The surface that the binder covers is an exposed β-strand edge, together with a neighbouring strand, nearby loops and a short stretch of helix. It belongs to the target, a bacterial Cyanophage baseplate Pam3 plug gp18 domain-containing protein.

Target sequence: MREIPLRAIPNQRLAVTLDDANWLITVKTARNMMLCDIQRDDVMVIQGSRLIPNAPLIPYACLGSTGNFAVLTEQDELPWWEHFESTQTLIYWGNDDRSETHPAGD

The starting design is an 81-residue minibinder: QNLADLPENEDEDTGAILASSKSPSGKPRVVLLFEVITSDEEISYVPEIRELNDDGTYGKVEDEKEFKDYDEALAWAKENV

A model of the two together, with the target as the first chain:
């Protein structure tokens, strides 16, 4: 599991290499919610999807054995860019790190 | 950055910059100014011009350009909206 640093800004795009794949992650606003696009090796995996809290961003049906992302939040708070440098963290895990992100037991 | 240089029509929650002019179809236009970080840790700025739909979604990218300098990206955005 790796932390991917996001800036506390409304619209950003990150190119990152994870497990020998080139990922392009776009995080953007629409009204009062955050949306994301994710490309893997120049192929769109998800587009215009709402960022959800504490759950995998890529649905199982979209890709087989690739890694995945989640935004960790406190108390299932909705992801919002003002918190990206404080309480809300983007994480990545690969197939070798199949320990699922789980809610804190608290 | 100087607050006096910010566009008057920038939405502080979304960061979208509303155009002062409308598209030929009469829809408002916006610029989304993205901060882009490459795998080499280089930072660039990409203003994207899109139509703003009535439901708050965005149309396809009408135009975009990559800049290394934030002030140049903002100036291009202001001139093309």
């Amino acid at each position: 599991m790796r932390e991917i640093p996001l800036r506390a800004i409304p619209n950003q795009r990150l190119a990152v290499t994870l497990d020998d794949a080139n990922w392009l992650i776009t995080v953007k606003t629409a009204r009062n919610m955050m949306l994301c696009d994710i490309q893997r090796d120049d192929v769109m995996v998800i587009q215009g999807s709402r960022l959800i809290p504490n759950a995998p961003l890529i649905p199982y049906a979209c890709l087989g054995s690739t890694g995945n992302f989640a935004v960790l939040t406190e108390q299932d708070e909705l992801p919002w860019w003002e918190h990206f440098e404080s309480t809300q963290t983007l994480i990545y895990w690969g197939n070798d790190d199949r320990s699922e992100t789980h809610p804190a037991g608290d | 950055q100087n607050l006096a240089d910010l566009p008057e029509n920038e939405d502080e929650d979304t960061g979208a910059i509303l155009a002062s002019s409308k598209s030929p179809s009469g829809k408002p236009r916006v610029v989304l100014l993205f901060e882009v970080i490459t795998s080499d840790e280089e930072i660039s700025y990409v203003p994207e011009i899109r139509e703003l739909n009535d439901d708050g979604t965005y149309g396809k990218v009408e135009d975009e350009k990559e800049f290394k300098d934030y002030d140049e990206a903002l100036a291009w955005a202001k001139e093309n909206v």

The binder's second strand pairs with the target's edge through backbone hydrogen bonds, from binder E35 and I37 to target N11, R13 and A15. Each round mutates the incumbent, the best binder so far, and is judged against it. All structures and outcomes here are computed predictions, not measurements.

## Round 1

The mutations are T38D, S39F and N53L. Binder T38 and S39 only graze target A15, and N53 has no stable contact. Introducing them is predicted to raise binding, and the variant becomes the incumbent.

Loop residue F39 now lies against target A15, V16 and N22, while D38 and L53 add no contacts. The ring plausibly buries surface that serine cannot reach, though its effect is not isolated.

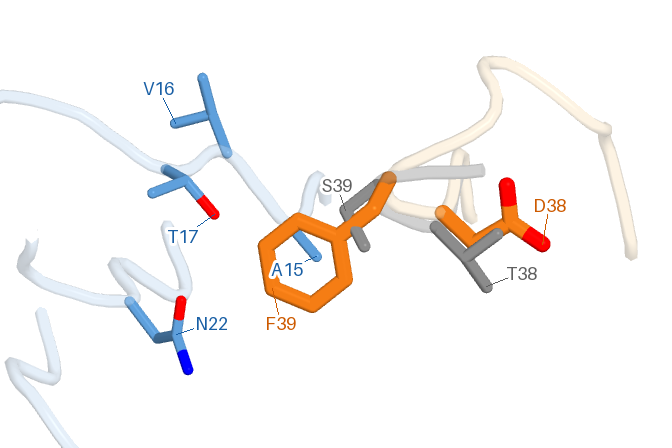
S39F and T38D beside target A15, V16, T17 and N22, with old side chains gray, new ones orange and target residues blue. Only one of the repeated predictions is pictured each time, with dashes for its possible hydrogen bonds; the description keeps to bonds found in a majority of the models.

## Round 2

Next come P7V, E35L, F39E and L74Y. Binder E35 forms a salt bridge with target R7 and touches I9, F39 covers the patch around target V16, and helical P7 and L74 have no target partner. Predicted affinity falls sharply, so the incumbent stays.

L35 packs against target R7 and I9 without the salt bridge, and E39 touches target V16 and hydrogen-bonds to T17. Replacing a ring with a charge beside nonpolar residues may be costly, but four mutations cloud the cause.

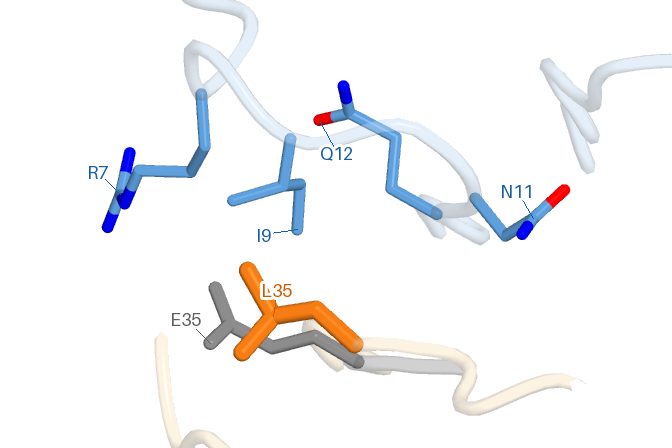
E35L beside target R7, I9, N11 and Q12.

## Round 3

A16P alters a noncontacting residue in the binder's first strand, E35Q the partner of target R7, and F39S the ring over target V16. Carrying these, the binder is predicted to be greatly impaired.

P16 reaches target P10, but Q35 loses the salt bridge and S39 merely brushes target A15. The combined losses may outweigh the gain.

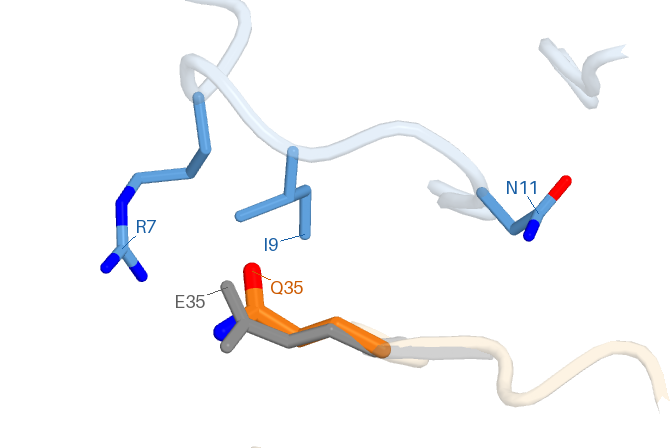
E35Q beside target R7, I9 and N11.

## Round 4

E35D and I37F change the strand-pairing residues, which also contact target R7, I9 and L14. D55R changes a loop residue with a backbone hydrogen bond to target R31. With these installed, the design is expected to be a far inferior binder.

No reliable bound arrangement emerges. A shorter acid and a bulkier hydrophobe may fit the paired strands poorly.

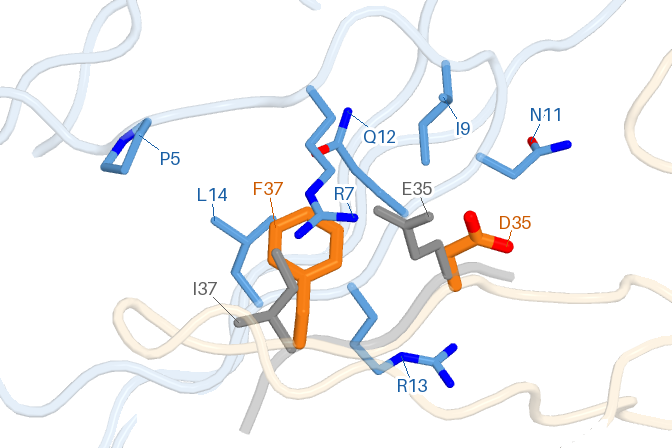
I37F and E35D near target R7, I9, R13 and L14.

## Round 5

This round combines F34L, I37R, D38K and D55A. Binder F34 rests on target N11, Q12, T26 and K28, while I37, D38 and D55 meet target L14, A15 (faintly) and R31, respectively. Introducing the set is predicted to lower binding.

The binder shifts, with L34 losing target Q12 and K28, A55 losing R31, and K38 settling against A15. R37 gains hydrogen bonds but sits close to target R7, so charge repulsion may add to the loss of the ring.

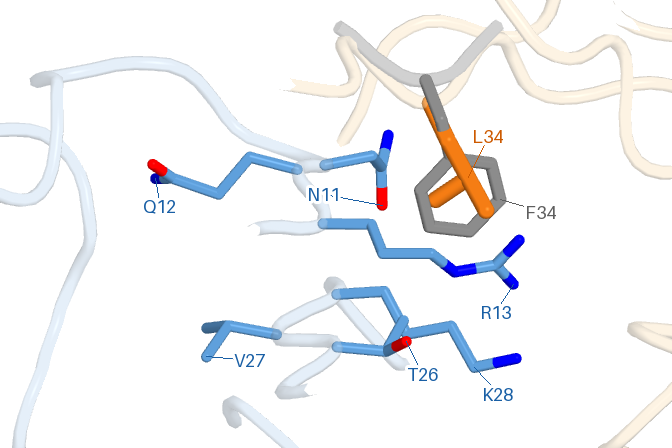
F34L near target N11, Q12, R13, T26 and K28.

## Round 6

The mutations are D13I, L32G, L33K and Y58F. Binder D13 has a backbone hydrogen bond to target W81, L32 and L33 skim target N11, and Y58 skims target T29 and A30. Computed affinity drops steeply.

The variant cannot be placed with confidence. Exchanging two strand leucines for glycine and lysine may weaken the binder's own fold.

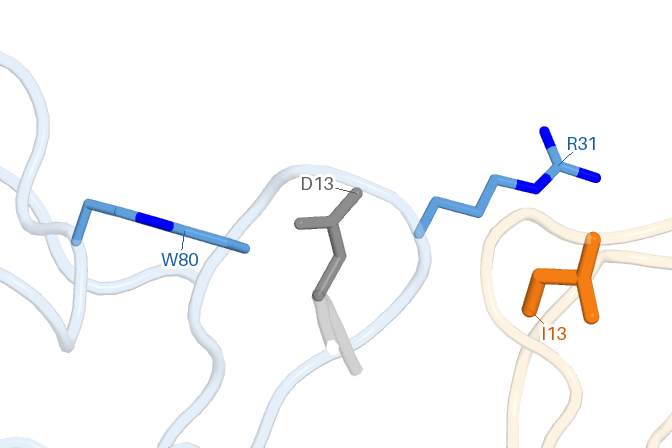
D13I, overlaid on the earlier design's pose, near target R31 and W80.

## Round 7

P7V and E35L return, now with E10F. Binder P7 and E10 have no stable contact, and E35 holds the salt bridge to target R7. Carrying all three, the binder is improved in predicted binding and becomes the incumbent.

L35 keeps the strand pairing and packs against target R7 and I9, where leucine suits arginine's aliphatic stem. Binder G15 and L33 gain backbone hydrogen bonds to target N11. V7 and F10 make no steady contact, so credit is unclear, but the salt bridge is evidently dispensable here.

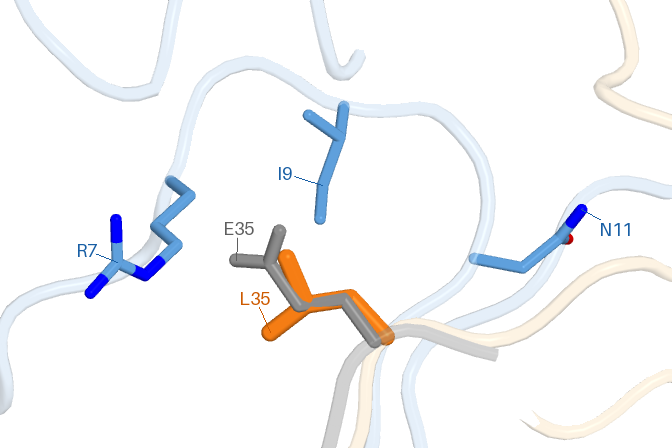
E35L beside target R7, I9 and N11.

## Round 8

E12K, S20R and L33F follow. Binder E12 grazes target P10 and W81, S20 has no partner, and L33 has its backbone bond to target N11. With these installed, the design is modelled as an inferior binder.

Neither new positive residue engages the target, and F33 only brushes target N11. Binder D13 and T14 also lose backbone bonds, suggesting a disturbed loop.

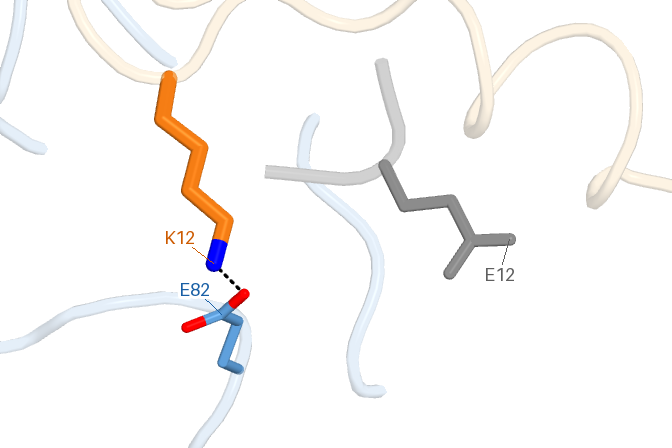
E12K near target E82, with the old binder overlaid on the new pose.

## Round 9

L32R, V36L and I37V all fall in the pairing strand, where L32 touches target K28, V36 target R13, and I37 target R7 and L14. Introducing them is predicted to lower binding severely.

No dependable complex results. Arginine near target K28 could be repelled, and leucine lacks the β-branching that suits valine to strands.

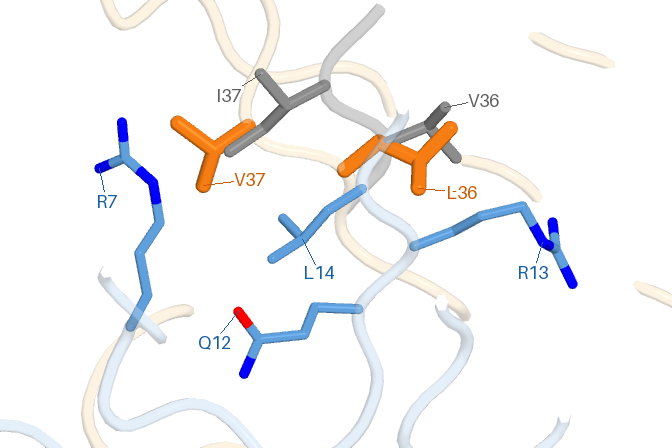
I37V and V36L, overlaid on the earlier design's pose, near target R7, Q12, R13 and L14.

## Round 10

Here the mutations are E12K, F39E and E41G. Binder E12 skims target P10 and W81, F39 covers target A15, V16 and N22, and E41 has no partner. Predicted affinity goes down.

K12 grazes target R31, and E39 touches target A15 and hydrogen-bonds to T17. Binder L3, V7 and F10 gain packing, while D13 and T14 lose backbone bonds. As in round 2, glutamate may suit position 39 poorly, and G41 could loosen the third strand.

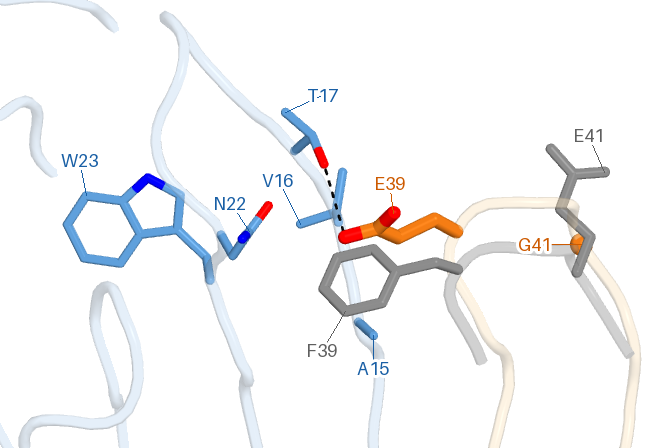
F39E and E41G with target A15, V16, T17 and N22.

## Round 11

E12R, G15L, L35R and D38V come together. Binder G15 bonds to target N11, L35 lies on target R7 and I9, and E12 and D38 make only glancing contacts. Carrying these, the binder is heavily impaired in modelled binding.

Its placement is uncertain. R35 would probably face target R7, like charge against like, and leucine may not fit where glycine sits.

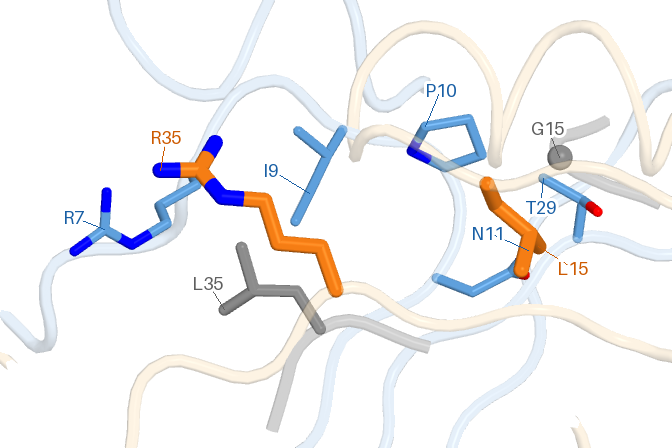
L35R and G15L, overlaid on the earlier design's pose, near target R7, I9, N11 and T29.

## Round 12

The mutations are L6V, L33F, F39S and L74Y. Binder L6 and L74 lack stable contacts, L33 bonds to target N11, and F39 covers the patch around target V16. With these installed, the design is predicted to be a superior binder, and it becomes the incumbent.

The pose shifts, and F33 and S39 hardly touch the target. Binder V6 and F10 now meet target P10, L3 meets target I9, and V7 meets target W81. This hydrophobic cluster may repay the lost ring and backbone bonds, although much of it also appears in round 10 without a net gain.

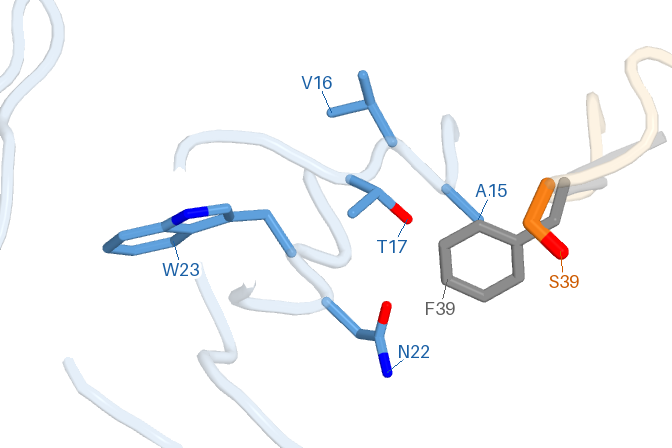
F39S near target A15, V16, T17 and N22.

## Round 13

Next are D13Q, L35T and V36Y. Binder D13 grazes target R31, L35 lies on target R7 and I9, and V36 grazes target R13. Computed affinity declines.

Q13 reaches target W80 and W81, and Y36 covers target R13 and A15. However, T35 loses target R7, and the binder shifts, releasing the contacts of its L3, V6 and V7. The new contacts seem to displace more useful ones.

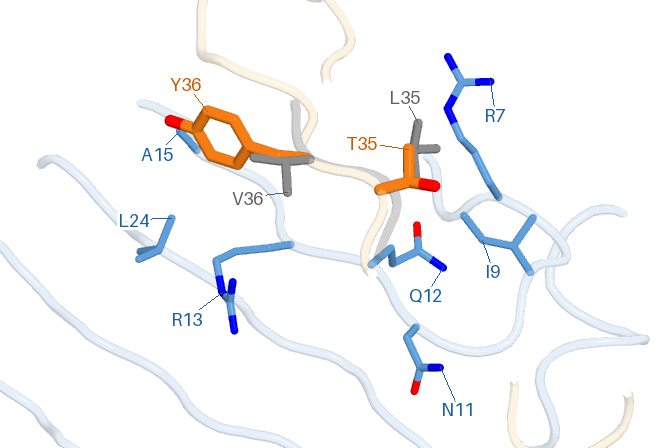
L35T and V36Y near target R7, I9, R13 and A15.

## Round 14

This round brings E12K, F33L and S39E. Binder E12 sits near like-charged target E82, while F33 and S39 skim target N11 and A15. Carrying the three, the binder is predicted to be severely impaired.

No trustworthy pose is available to explain this. Reversing the charge near target E82 looks helpful on paper, yet any benefit fails to show in this combination.

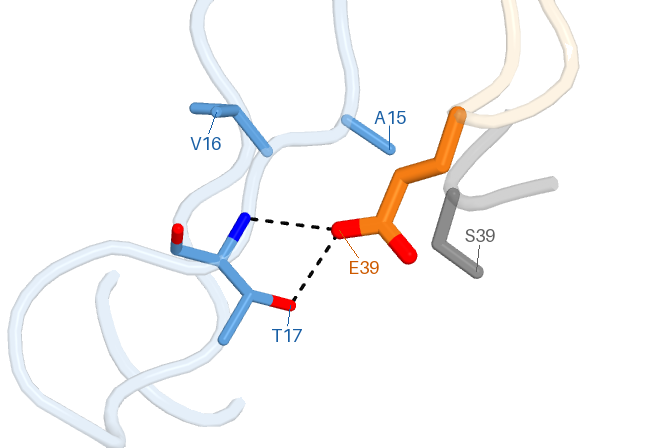
S39E beside target A15, V16 and T17.

## Round 15

The set is D13K, L32R, F34L and I37M. Binder F34 spans target N11 to R13, T26 and K28, I37 packs against target L14, and D13 and L32 touch only lightly. With these installed, the design is expected to be a much poorer binder.

The complex is not reliably modelled. Changing both well-packed side chains may undermine the strand pairing.

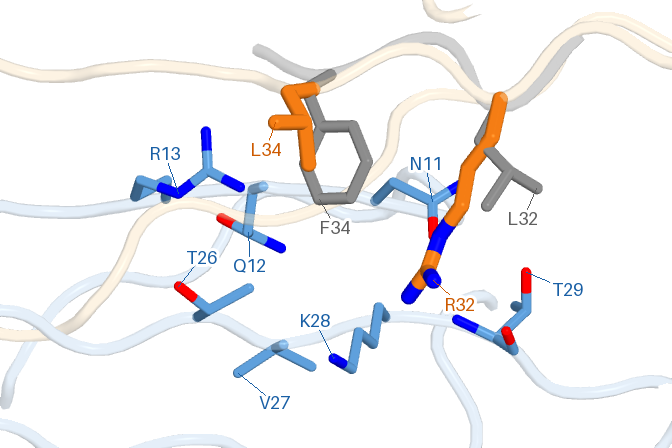
F34L and L32R, overlaid on the earlier design's pose, near target N11, R13, T26 and K28.

## Round 16

The mutations are F10E, L35Q, D38T and Y74L. Binder F10 nestles among target P10, T29, W80 and W81, and L35 covers target R7 and I9. D38 grazes target A15, and Y74 has no partner. Introducing them is predicted to lower binding greatly.

No convincing pose remains, plausibly because two hydrophobic contact residues turn polar at once.

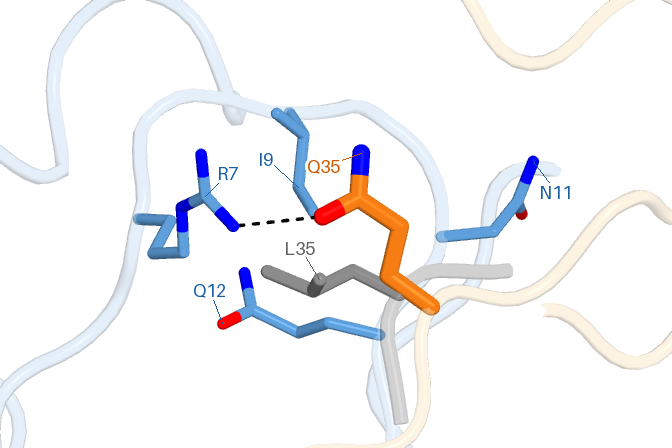
L35Q beside target R7, I9, N11 and Q12.

## Round 17

G15E, F34W and L35I follow. Binder G15 has a backbone bond to target T29, F34 bridges two target strands, and L35 pairs with target N11 and R13. Predicted affinity falls a long way.

The binder docks differently. E15 forms salt bridges with target R13 and K28, W34 lies on target R13, A15 and L24, and I35 pairs with target R13 and A15. The pairing has slipped by two residues, perhaps because the larger side chains cannot fit the original register.

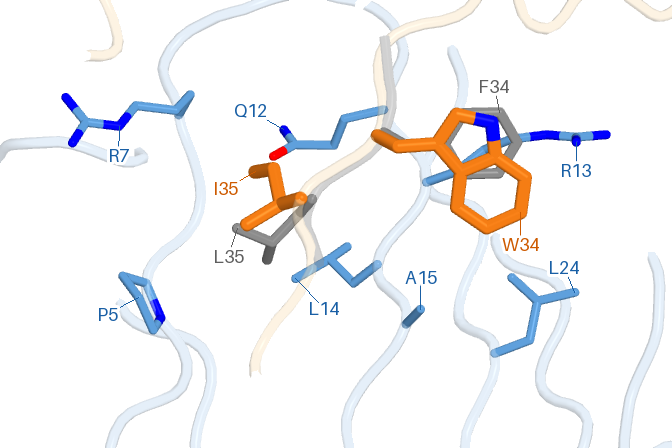
L35I and F34W near target R7, R13, A15 and L24, with the old binder overlaid on the new pose.

## Round 18

Here E12Q, G15Y and V36D are combined. Binder E12 lies near target E82, G15 bonds to target T29, and V36 brushes target R13. Carrying these, the binder is far weaker in predicted binding.

It finds no well-defined position. Tyrosine may crowd the glycine site, and aspartate generally suits strands poorly.

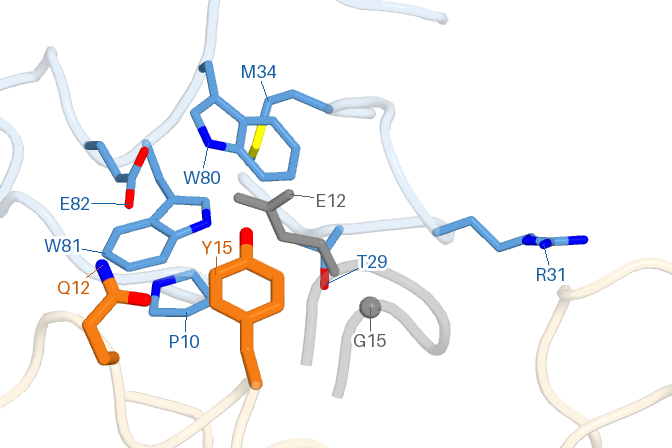
G15Y and E12Q, overlaid on the earlier design's pose, near target P10, T29, W81 and E82.

## What the target asks of a binder

The best design comes from round 12 and is predicted to bind far better than the start, with a confidently modelled interface. It carries L6V, P7V, E10F, L33F, E35L, T38D, N53L and L74Y, with serine restored at 39.

Final sequence: QNLADVVENFDEDTGAILASSKSPSGKPRVVLFFLVIDSDEEISYVPEIRELLDDGTYGKVEDEKEFKDYDEAYAWAKENV

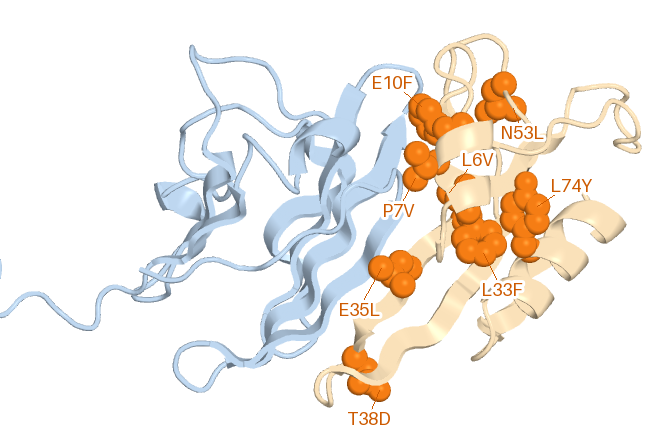
The whole final complex, with the target pale blue, the binder pale orange and side chains that differ from the start as orange spheres.

The predictions favor a binder strand that pairs with target N11, R13 and A15 and carries hydrophobic side chains: phenylalanine at 34 reaching target T26 and K28, leucine at 35 over target R7 and I9, and isoleucine at 37 against target L14. They also favor a nonpolar cluster, binder L3, V6, V7 and F10, over target I9, P10, W80 and W81. Glycine at 15 bonds to target T29, and tyrosine at 58 meets target A30 and R31.

They disfavor variants with larger residues at 15, replacements at 34, 36 or 37, polar residues in place of leucine at 35, glutamate at 39, or positive charge at 12 or 32. Because every round changes several residues, these preferences are inferred from combinations, and none is established for a single mutation.